The target is uS9, a protein of the small ribosomal subunit of Streptococcus pyogenes. Its site is a patch of helices and neighboring loops, approached here by an antibody Fv. All structures and changes in binding below come from computation, not measurement.

Target sequence: MAQAQYAGTGRRKNAVARVRLVPGTGKITVNKKDVEEYIPHADLRLIINQPFAVTSTEGSYDVFVNVVGGGYGGQSGAIRHGIARALLQVDPDFRDSLKRAGLLTRDARMVERKKPGLKKARKASQFSKR

Starting antibody: VH: EVQLVQSGAEVKKPGASVKVSCKASGYTSLTFTIHWVRQAPGQGLEWIGGIVPYYGFTFYRRKFQGRVTMTADTSTSTVYMELSSLRSEDTAVYYCARARPGNRSLDYWGQGTLVTVSS VL: DVQVTQSPSSLSASVGDRVTITCRSSESIKSPRGSYLLSWYLHKPGKAPQLLIYEASTRASGVPDRFSGSGSGTDFTLTISSLQPEDFATYYCQQAKRHSSTFGQGTKVEIK

A model of the two together, with the target as the first chain:
Amino acid sequence: MAQAQYAGTGRRKNAVARVRLVPGTGKITVNKKDVEEYIPHADLRLIINQPFAVTSTEGSYDVFVNVVGGGYGGQSGAIRHGIARALLQVDPDFRDSLKRAGLLTRDARMVERKKPGLKKARKASQFSKR
Amino acid sequence: EVQLVQSGAEVKKPGASVKVSCKASGYTSLTFTIHWVRQAPGQGLEWIGGIVPYYGFTFYRRKFQGRVTMTADTSTSTVYMELSSLRSEDTAVYYCARARPGNRSLDYWGQGTLVTVSS
Amino acid sequence: DVQVTQSPSSLSASVGDRVTITCRSSESIKSPRGSYLLSWYLHKPGKAPQLLIYEASTRASGVPDRFSGSGSGTDFTLTISSLQPEDFATYYCQQAKRHSSTFGQGTKVEIK
Repeated sequence: MAQAQYAGTGRRKNAVARVRLVPGTGKITVNKKDVEEYIPHADLRLIINQPFAVTSTEGSYDVFVNVVGGGYGGQSGAIRHGIARALLQVDPDFRDSLKRAGLLTRDARMVERKKPGLKKARKASQFSKR
Repeated sequence: EVQLVQSGAEVKKPGASVKVSCKASGYTSLTFTIHWVRQAPGQGLEWIGGIVPYYGFTFYRRKFQGRVTMTADTSTSTVYMELSSLRSEDTAVYYCARARPGNRSLDYWGQGTLVTVSS
Repeated sequence: DVQVTQSPSSLSASVGDRVTITCRSSESIKSPRGSYLLSWYLHKPGKAPQLLIYEASTRASGVPDRFSGSGSGTDFTLTISSLQPEDFATYYCQQAKRHSSTFGQGTKVEIK
């Protein structure tokens, strides 16, 4: 029986990543190299893995990436975005977690990183500093 | 060996808040989800929510939404659960536990923290 | 949310008895890989819960082989083939298909 594959394309700055997920053990291959060889920076590899953490699917899929353009930072963001979009094909119920984490847009930086006393001041609190 | 060590017992009045800590020692990745589970006297285990410390990503049971806040201090490998507007029914032993990736089974548990809410 | 229901709520047994506890989920808890996201825990007063079985049938490290799990779909079973003195405890099943985990109400196994 053919093994299921789930695809997604991600973008960040000038980087474009074509991502495929297959059921597996969590191995990540980028442009035919192991991810630790291709992206030697540990913090960028954690960026790549964020979609799996927020969907609780670490270790469930092997990842194959063709990525072009940009530097390591842009490529890591593009890969993360592509993985998040591929995970929607795996299970549409992942949408809430991926969206709340900001992983379904090209720029996945989230306001959750603001100071603890600044709850999402985009709402009604008139005397909040923001 | 992985250990989760929690802060000590607390006695609180209704309407107050409590903040329970859970420090990971031994090898534990900050990308593993830490769950909070409680047991009130005479009751079963009740899931409260969880946090992925490295990403600061939280998810709460709807029942606790608006009263619970989970945070992490990655420099000390410690997570916190704060429960506000305490009621007598919040009296329970509160556990933190680490989830295995993929299957989300809870393989390591803290020793528990008794929180007593009384007038 | 996915609900899980245990049966029985309690039972009395003697050392050496075979004990069976069931757990039913309100919907399938099958993962994308085809495994069932159902775990079993042992809990004694004054101690933290202990993982016994994960993915319906896999024993956690260090768990004696008298503990076994089985089941599929929505129906799951924990079996203790020959009850030992240290096995008198409360047992919980837990589904983990979603971020939100749901525990069964527990089954207390008491000495006869």

Numbering runs sequentially along each chain, without an antibody scheme. At the start, heavy-chain Y54, Y55 and F57 cover a helical surface that includes target L46, A53 and V54, while heavy-chain CDR3 and the light-chain loops gather around target S56 to Y61. Each round mutates the template, the best design so far.

What does heavy-chain F57W do? It is computed to be strongly unfavorable. The phenylalanine nestles against target V54, S97, R100 and A101, whereas the tryptophan variant cannot be placed reliably. The larger ring may not fit.

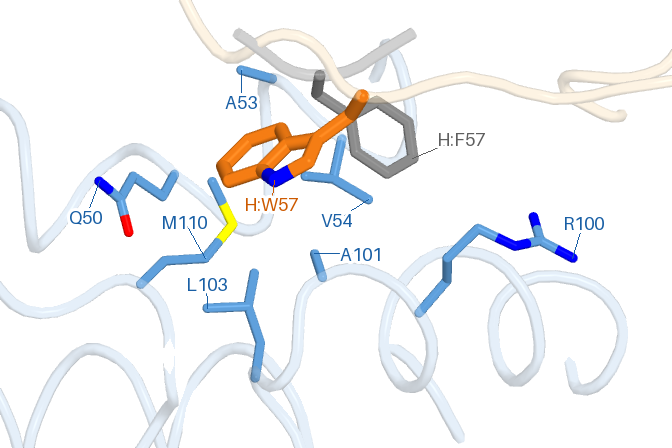
Heavy-chain F57W near target V54, R100 and A101, with the old side chain gray, the new one orange and target residues blue. Dashes in these pictures mark polar contacts in a single prediction; a bond that most other predictions lack is treated as absent in the text.

How about heavy-chain G102V with light-chain H99T? The pair is computed to be very unfavorable. The valine keeps glycine's backbone hydrogen bond with target E58, but the threonine loses histidine's bonds to target V54 and S56, and the antibody shifts. Either mutation could be responsible.

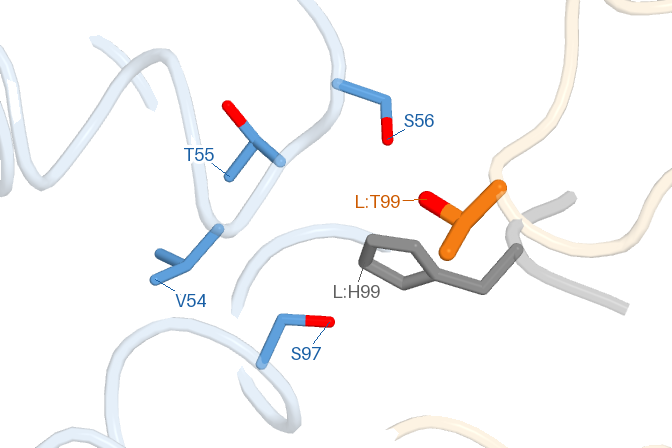
Light-chain H99T beside target V54, T55 and S56.

Do heavy-chain T31D and F59W change anything? Their computed effect is about neutral. The aspartate sits closer to target L46, while the tryptophan only grazes the target. Elsewhere, light-chain R98 loses its salt bridge to target D93, perhaps offsetting any gain.

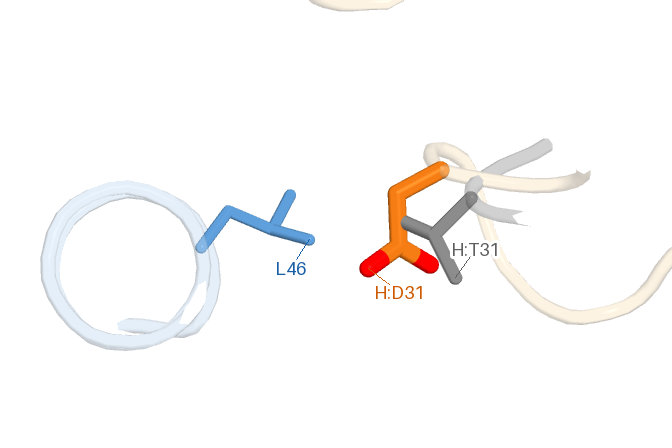
Heavy-chain T31D beside target L46.

What comes of light-chain P32M and R98Y? They are computed to be unfavorable. Methionine extends proline's contact with target Y61 to V90 and F94. Tyrosine rests against target R130 but, being uncharged, cannot replace arginine's salt bridge to target D93.

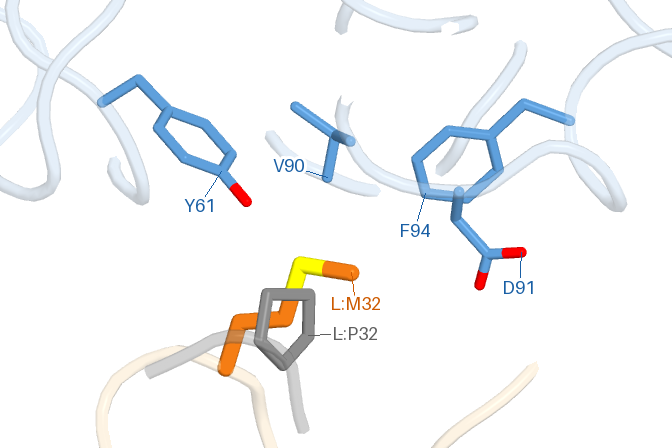
Light-chain P32M among target Y61, V90 and F94.

And light-chain R33Q? The prediction hardly moves. Glutamine stays against target S60 and adds hydrogen bonds to the backbone of G24 and G59, but heavy-chain G102 loses its bond with target E58, possibly an even trade.

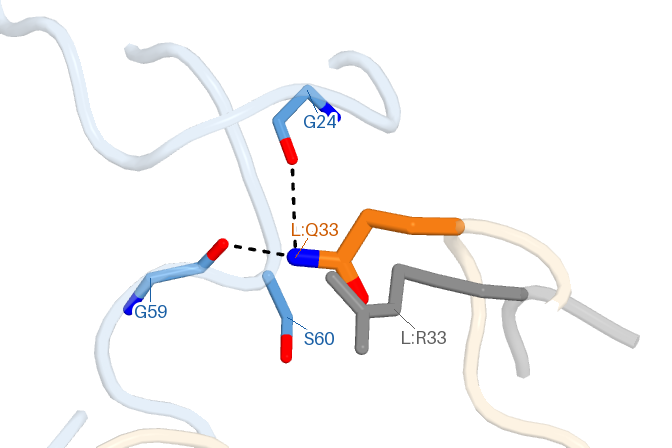
Light-chain R33Q with target G24, G59 and S60.

What if heavy-chain Y54I and G102Q join light-chain H99W? The combination is computed to be unfavorable. Tryptophan retains histidine's hydrogen bonds, but as the antibody shifts, isoleucine leaves target L46 for S125 and F127, and glutamine loses the backbone bond with target E58. Those losses may outweigh the new contacts.

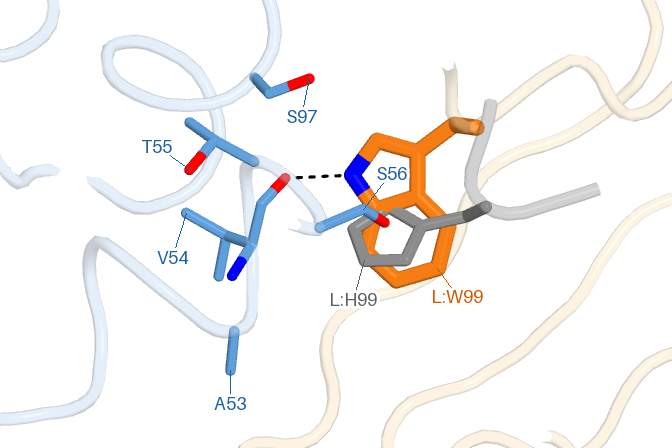
Light-chain H99W beside target V54, T55 and S56.

Does light-chain R33S matter? It is computed to be roughly neutral. Serine only brushes target S60, where arginine rests, while light-chain P32 settles against target P23 and S60. As with glutamine, the long, charged side chain appears dispensable.

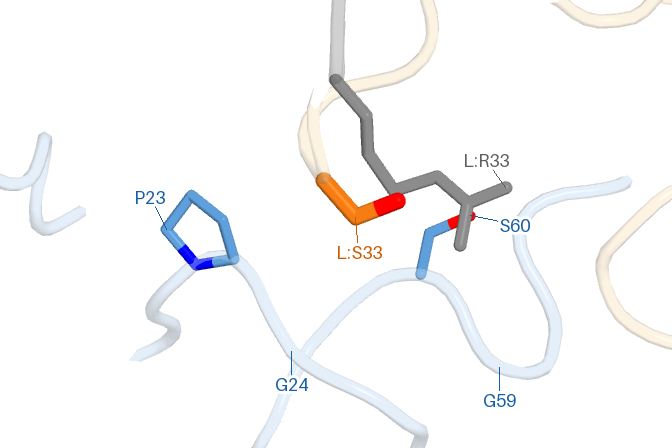
Light-chain R33S near target P23, G24 and S60.

How does heavy-chain R104K fare? It is computed to be favorable and enters the template. Lysine keeps arginine's hydrogen bond to the backbone of target S56 and adds one to its side chain. A compact amine may suit this small polar spot better than arginine's broad guanidinium group.

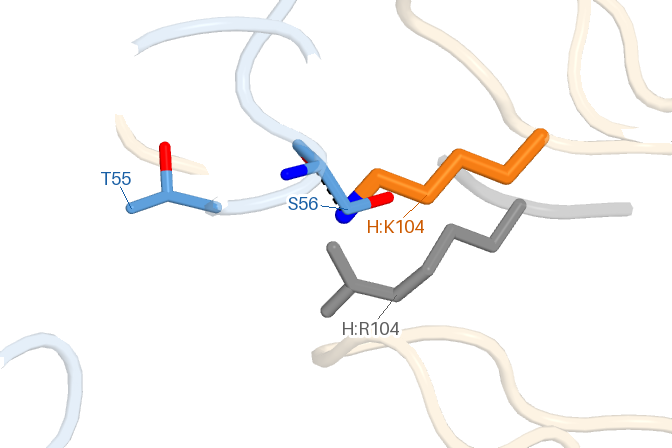
Heavy-chain R104K beside target T55 and S56.

What about heavy-chain F32Y and K104R with light-chain H99N? This round is computed to be unfavorable. Neither aromatic residue holds a target contact, and arginine gives up the bond to the side chain of target S56. Asparagine hydrogen-bonds to target V54, S56 and S97 but lacks histidine's close packing.

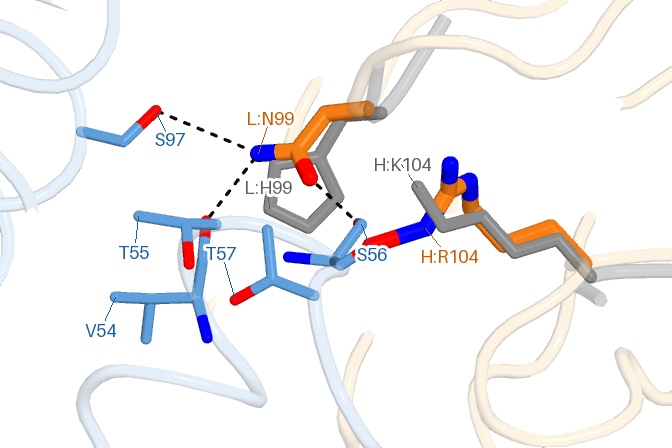
Light-chain H99N and heavy-chain K104R near target V54, S56 and S97, with the old binder overlaid on the new pose.

Where do heavy-chain F57L and G102R lead when combined with light-chain H99S? The computed result is essentially unchanged. Leucine covers a smaller patch, target A53 and V54, and serine bonds only to target S56. Arginine trades the backbone bond with target E58 for one to T25. A new salt bridge between heavy-chain K104 and target E58 may compensate.

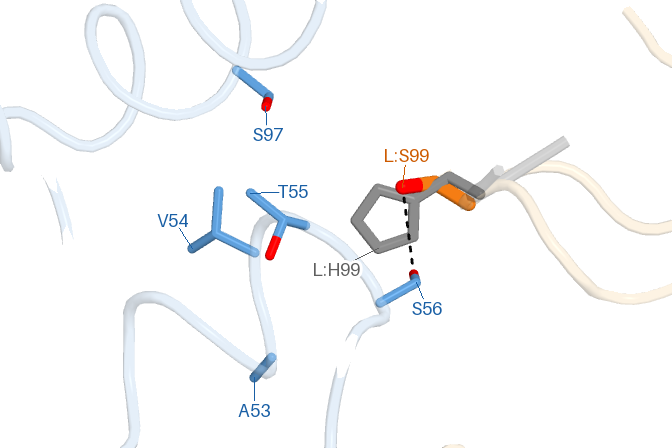
Light-chain H99S near target V54, T55 and S56.

What follows from light-chain L37F and S101T? They are computed to be slightly favorable, and both join the template. Neither original residue has a lasting target contact, and afterward the phenylalanine just skims target S60. The antibody shifts and light-chain R33 meets target G24, but the contacts offer no clear explanation.

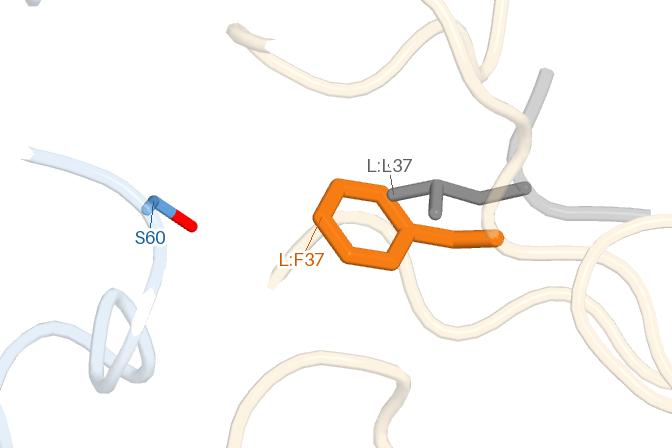
Light-chain L37F near target S60.

Does light-chain S100D make a difference? It is computed to be about neutral. Serine has no steady partner, whereas aspartate forms a salt bridge with target R130. However, light-chain R98 loses its bridge to target D93, so one charge pair may simply replace another.

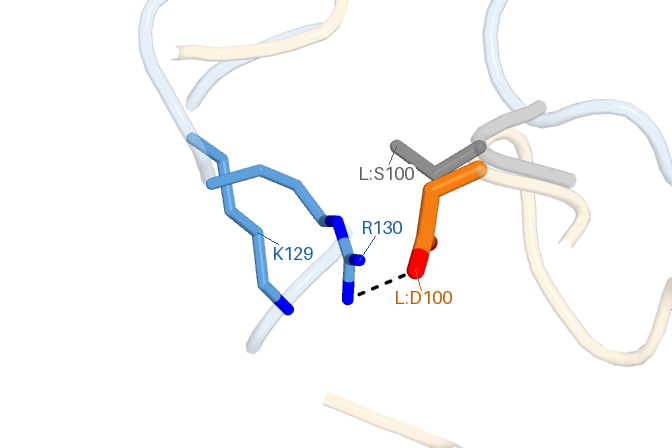
Light-chain S100D with target K129 and R130.

How do heavy-chain N103T and light-chain I29H and H99T perform together? They are computed to be strongly unfavorable. The first two positions make no stable target contact before or after. Light-chain T99 lies against target T55 and S56 without histidine's bond to V54, and heavy-chain F57 and T58 let go of target R100.

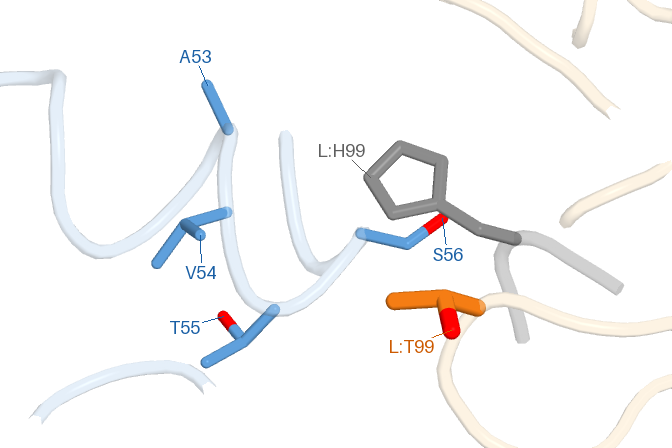
Light-chain H99T near target V54, T55 and S56.

What happens with heavy-chain T58P? Predicted binding stays about level. The backbone hydrogen bond to target R100 survives, presumably because it uses the carbonyl oxygen, which proline also offers.

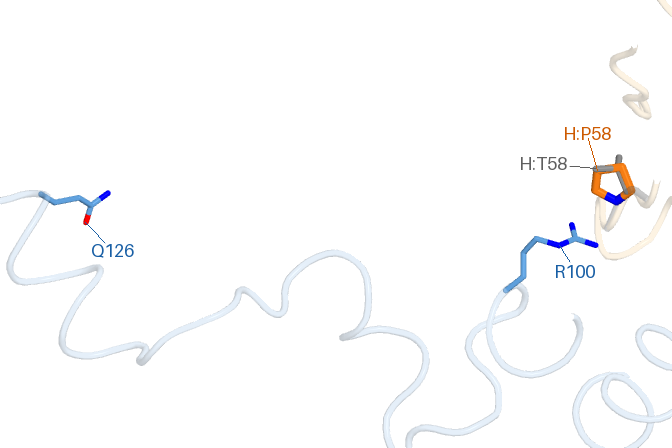
Heavy-chain T58P with target R100 and Q126.

And heavy-chain K104R alone? The reversal is computed to be unfavorable. Arginine again reaches the backbone of target S56 but misses its side chain, supporting the idea that lysine's bond to the hydroxyl helps. Light-chain R98 also loses a salt bridge to target D91.

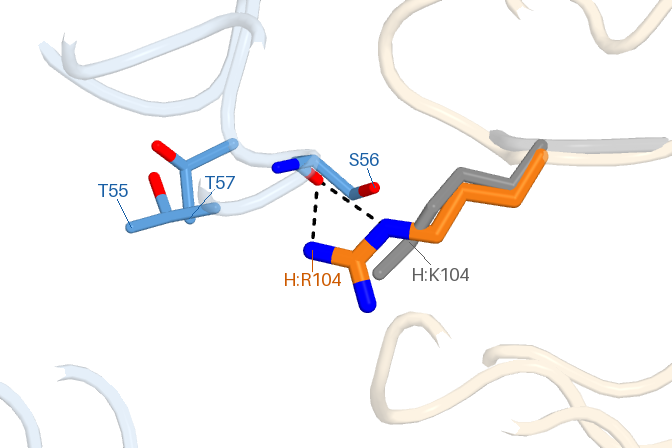
Heavy-chain K104R near target T55, S56 and T57, with the old binder overlaid on the new pose.

What is the effect of light-chain R98N? It is computed to be unfavorable. In the template, arginine pairs with both target D91 and D93. The shorter, neutral asparagine loses both bridges and makes only glancing contact with target S56.

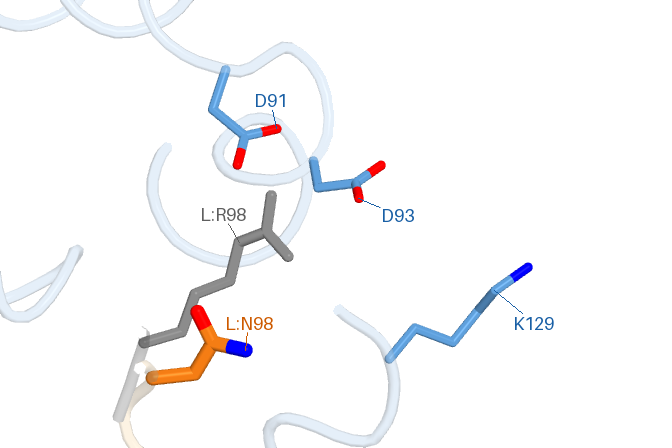
Light-chain R98N with target D91, D93 and K129.

How does light-chain R98I compare with the template? This mutation is also computed to be unfavorable. Isoleucine leans on target K129 and abandons D91 and D93. Polar and hydrophobic replacements both fall short, which suggests that the positive charge matters.

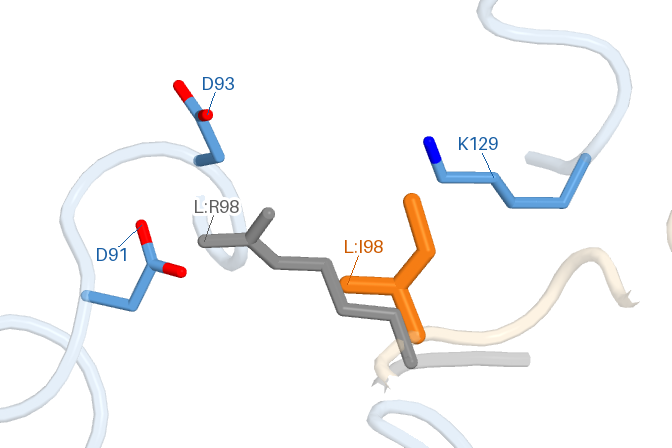
Light-chain R98I with target D91, D93 and K129.

What do heavy-chain L30P and A99L do alongside light-chain H99T? The trio is computed to be slightly favorable and becomes the template. Proline, like its predecessor, has no lasting contact, and the new leucine lightly touches target S56. Threonine keeps contact with target T55 and S56 but loses the bond to V54. As the antibody shifts, heavy-chain Y55 gains a hydrogen bond to target N49, and heavy-chain F57 moves from target S97 and R100 to Q50 and A53. Light-chain H99T also appears in two strongly unfavorable rounds, so its companions probably matter.

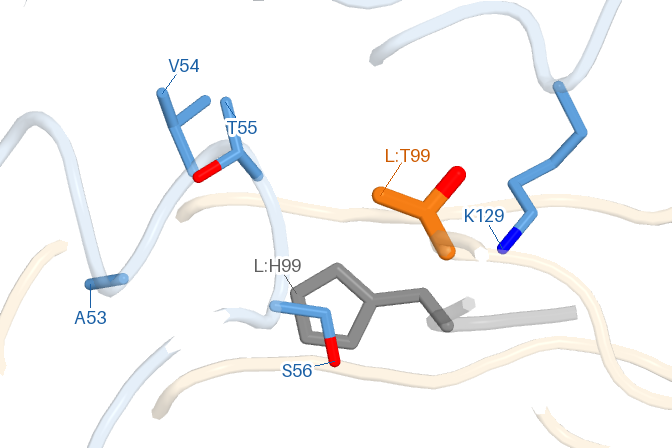
Light-chain H99T amid target V54, T55, S56 and K129.

What about light-chain T99I? It is computed to be slightly unfavorable. Isoleucine still touches target T55, but both it and heavy-chain K104 lose their packing against target S56. Threonine may fit this polar loop better in the current pose.

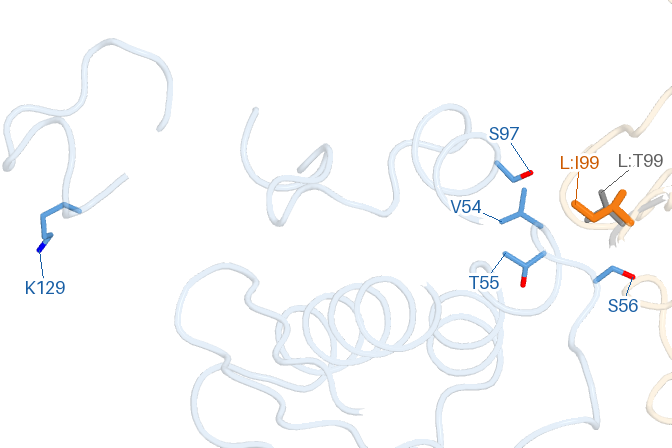
Light-chain T99I near target V54, T55 and S56.

The best design overall carries heavy-chain L30P, A99L and R104K with light-chain L37F, H99T and S101T. It is computed to be far more favorable than the start, and its interface is modelled with confidence.

Final antibody: VH: EVQLVQSGAEVKKPGASVKVSCKASGYTSPTFTIHWVRQAPGQGLEWIGGIVPYYGFTFYRRKFQGRVTMTADTSTSTVYMELSSLRSEDTAVYYCARLRPGNKSLDYWGQGTLVTVSS VL: DVQVTQSPSSLSASVGDRVTITCRSSESIKSPRGSYFLSWYLHKPGKAPQLLIYEASTRASGVPDRFSGSGSGTDFTLTISSLQPEDFATYYCQQAKRTSTTFGQGTKVEIK

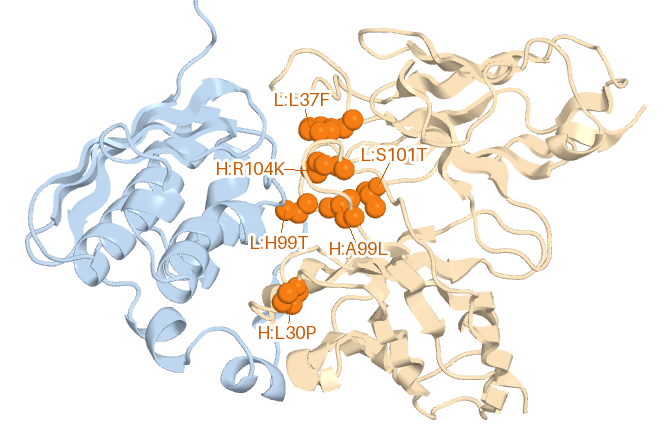
The final complex, with the target pale blue, the antibody pale orange and side chains that differ from the start as orange spheres.

For this target, the predictions most clearly favor two positive side chains: lysine at heavy-chain 104, bonding to target S56, and arginine at light-chain 98, bridging target D91 and D93. They also favor keeping heavy-chain Y54, Y55 and F57 as an aromatic cover over target L46, Q50, A53 and V54. Heavy-chain P101 and G102 hold target E58, and heavy-chain T58 bonds to the backbone of the target's tail at S125 and F127. Light-chain 33 tolerates smaller polar residues, while light-chain 99 accommodates histidine or threonine depending on the surrounding mutations.

The predictions argue against tryptophan at heavy-chain 57, arginine at heavy-chain 104, uncharged residues at light-chain 98 and, more mildly, isoleucine at light-chain 99. New contacts at the edge of the site tend to bring little predicted benefit when they cost an existing salt bridge.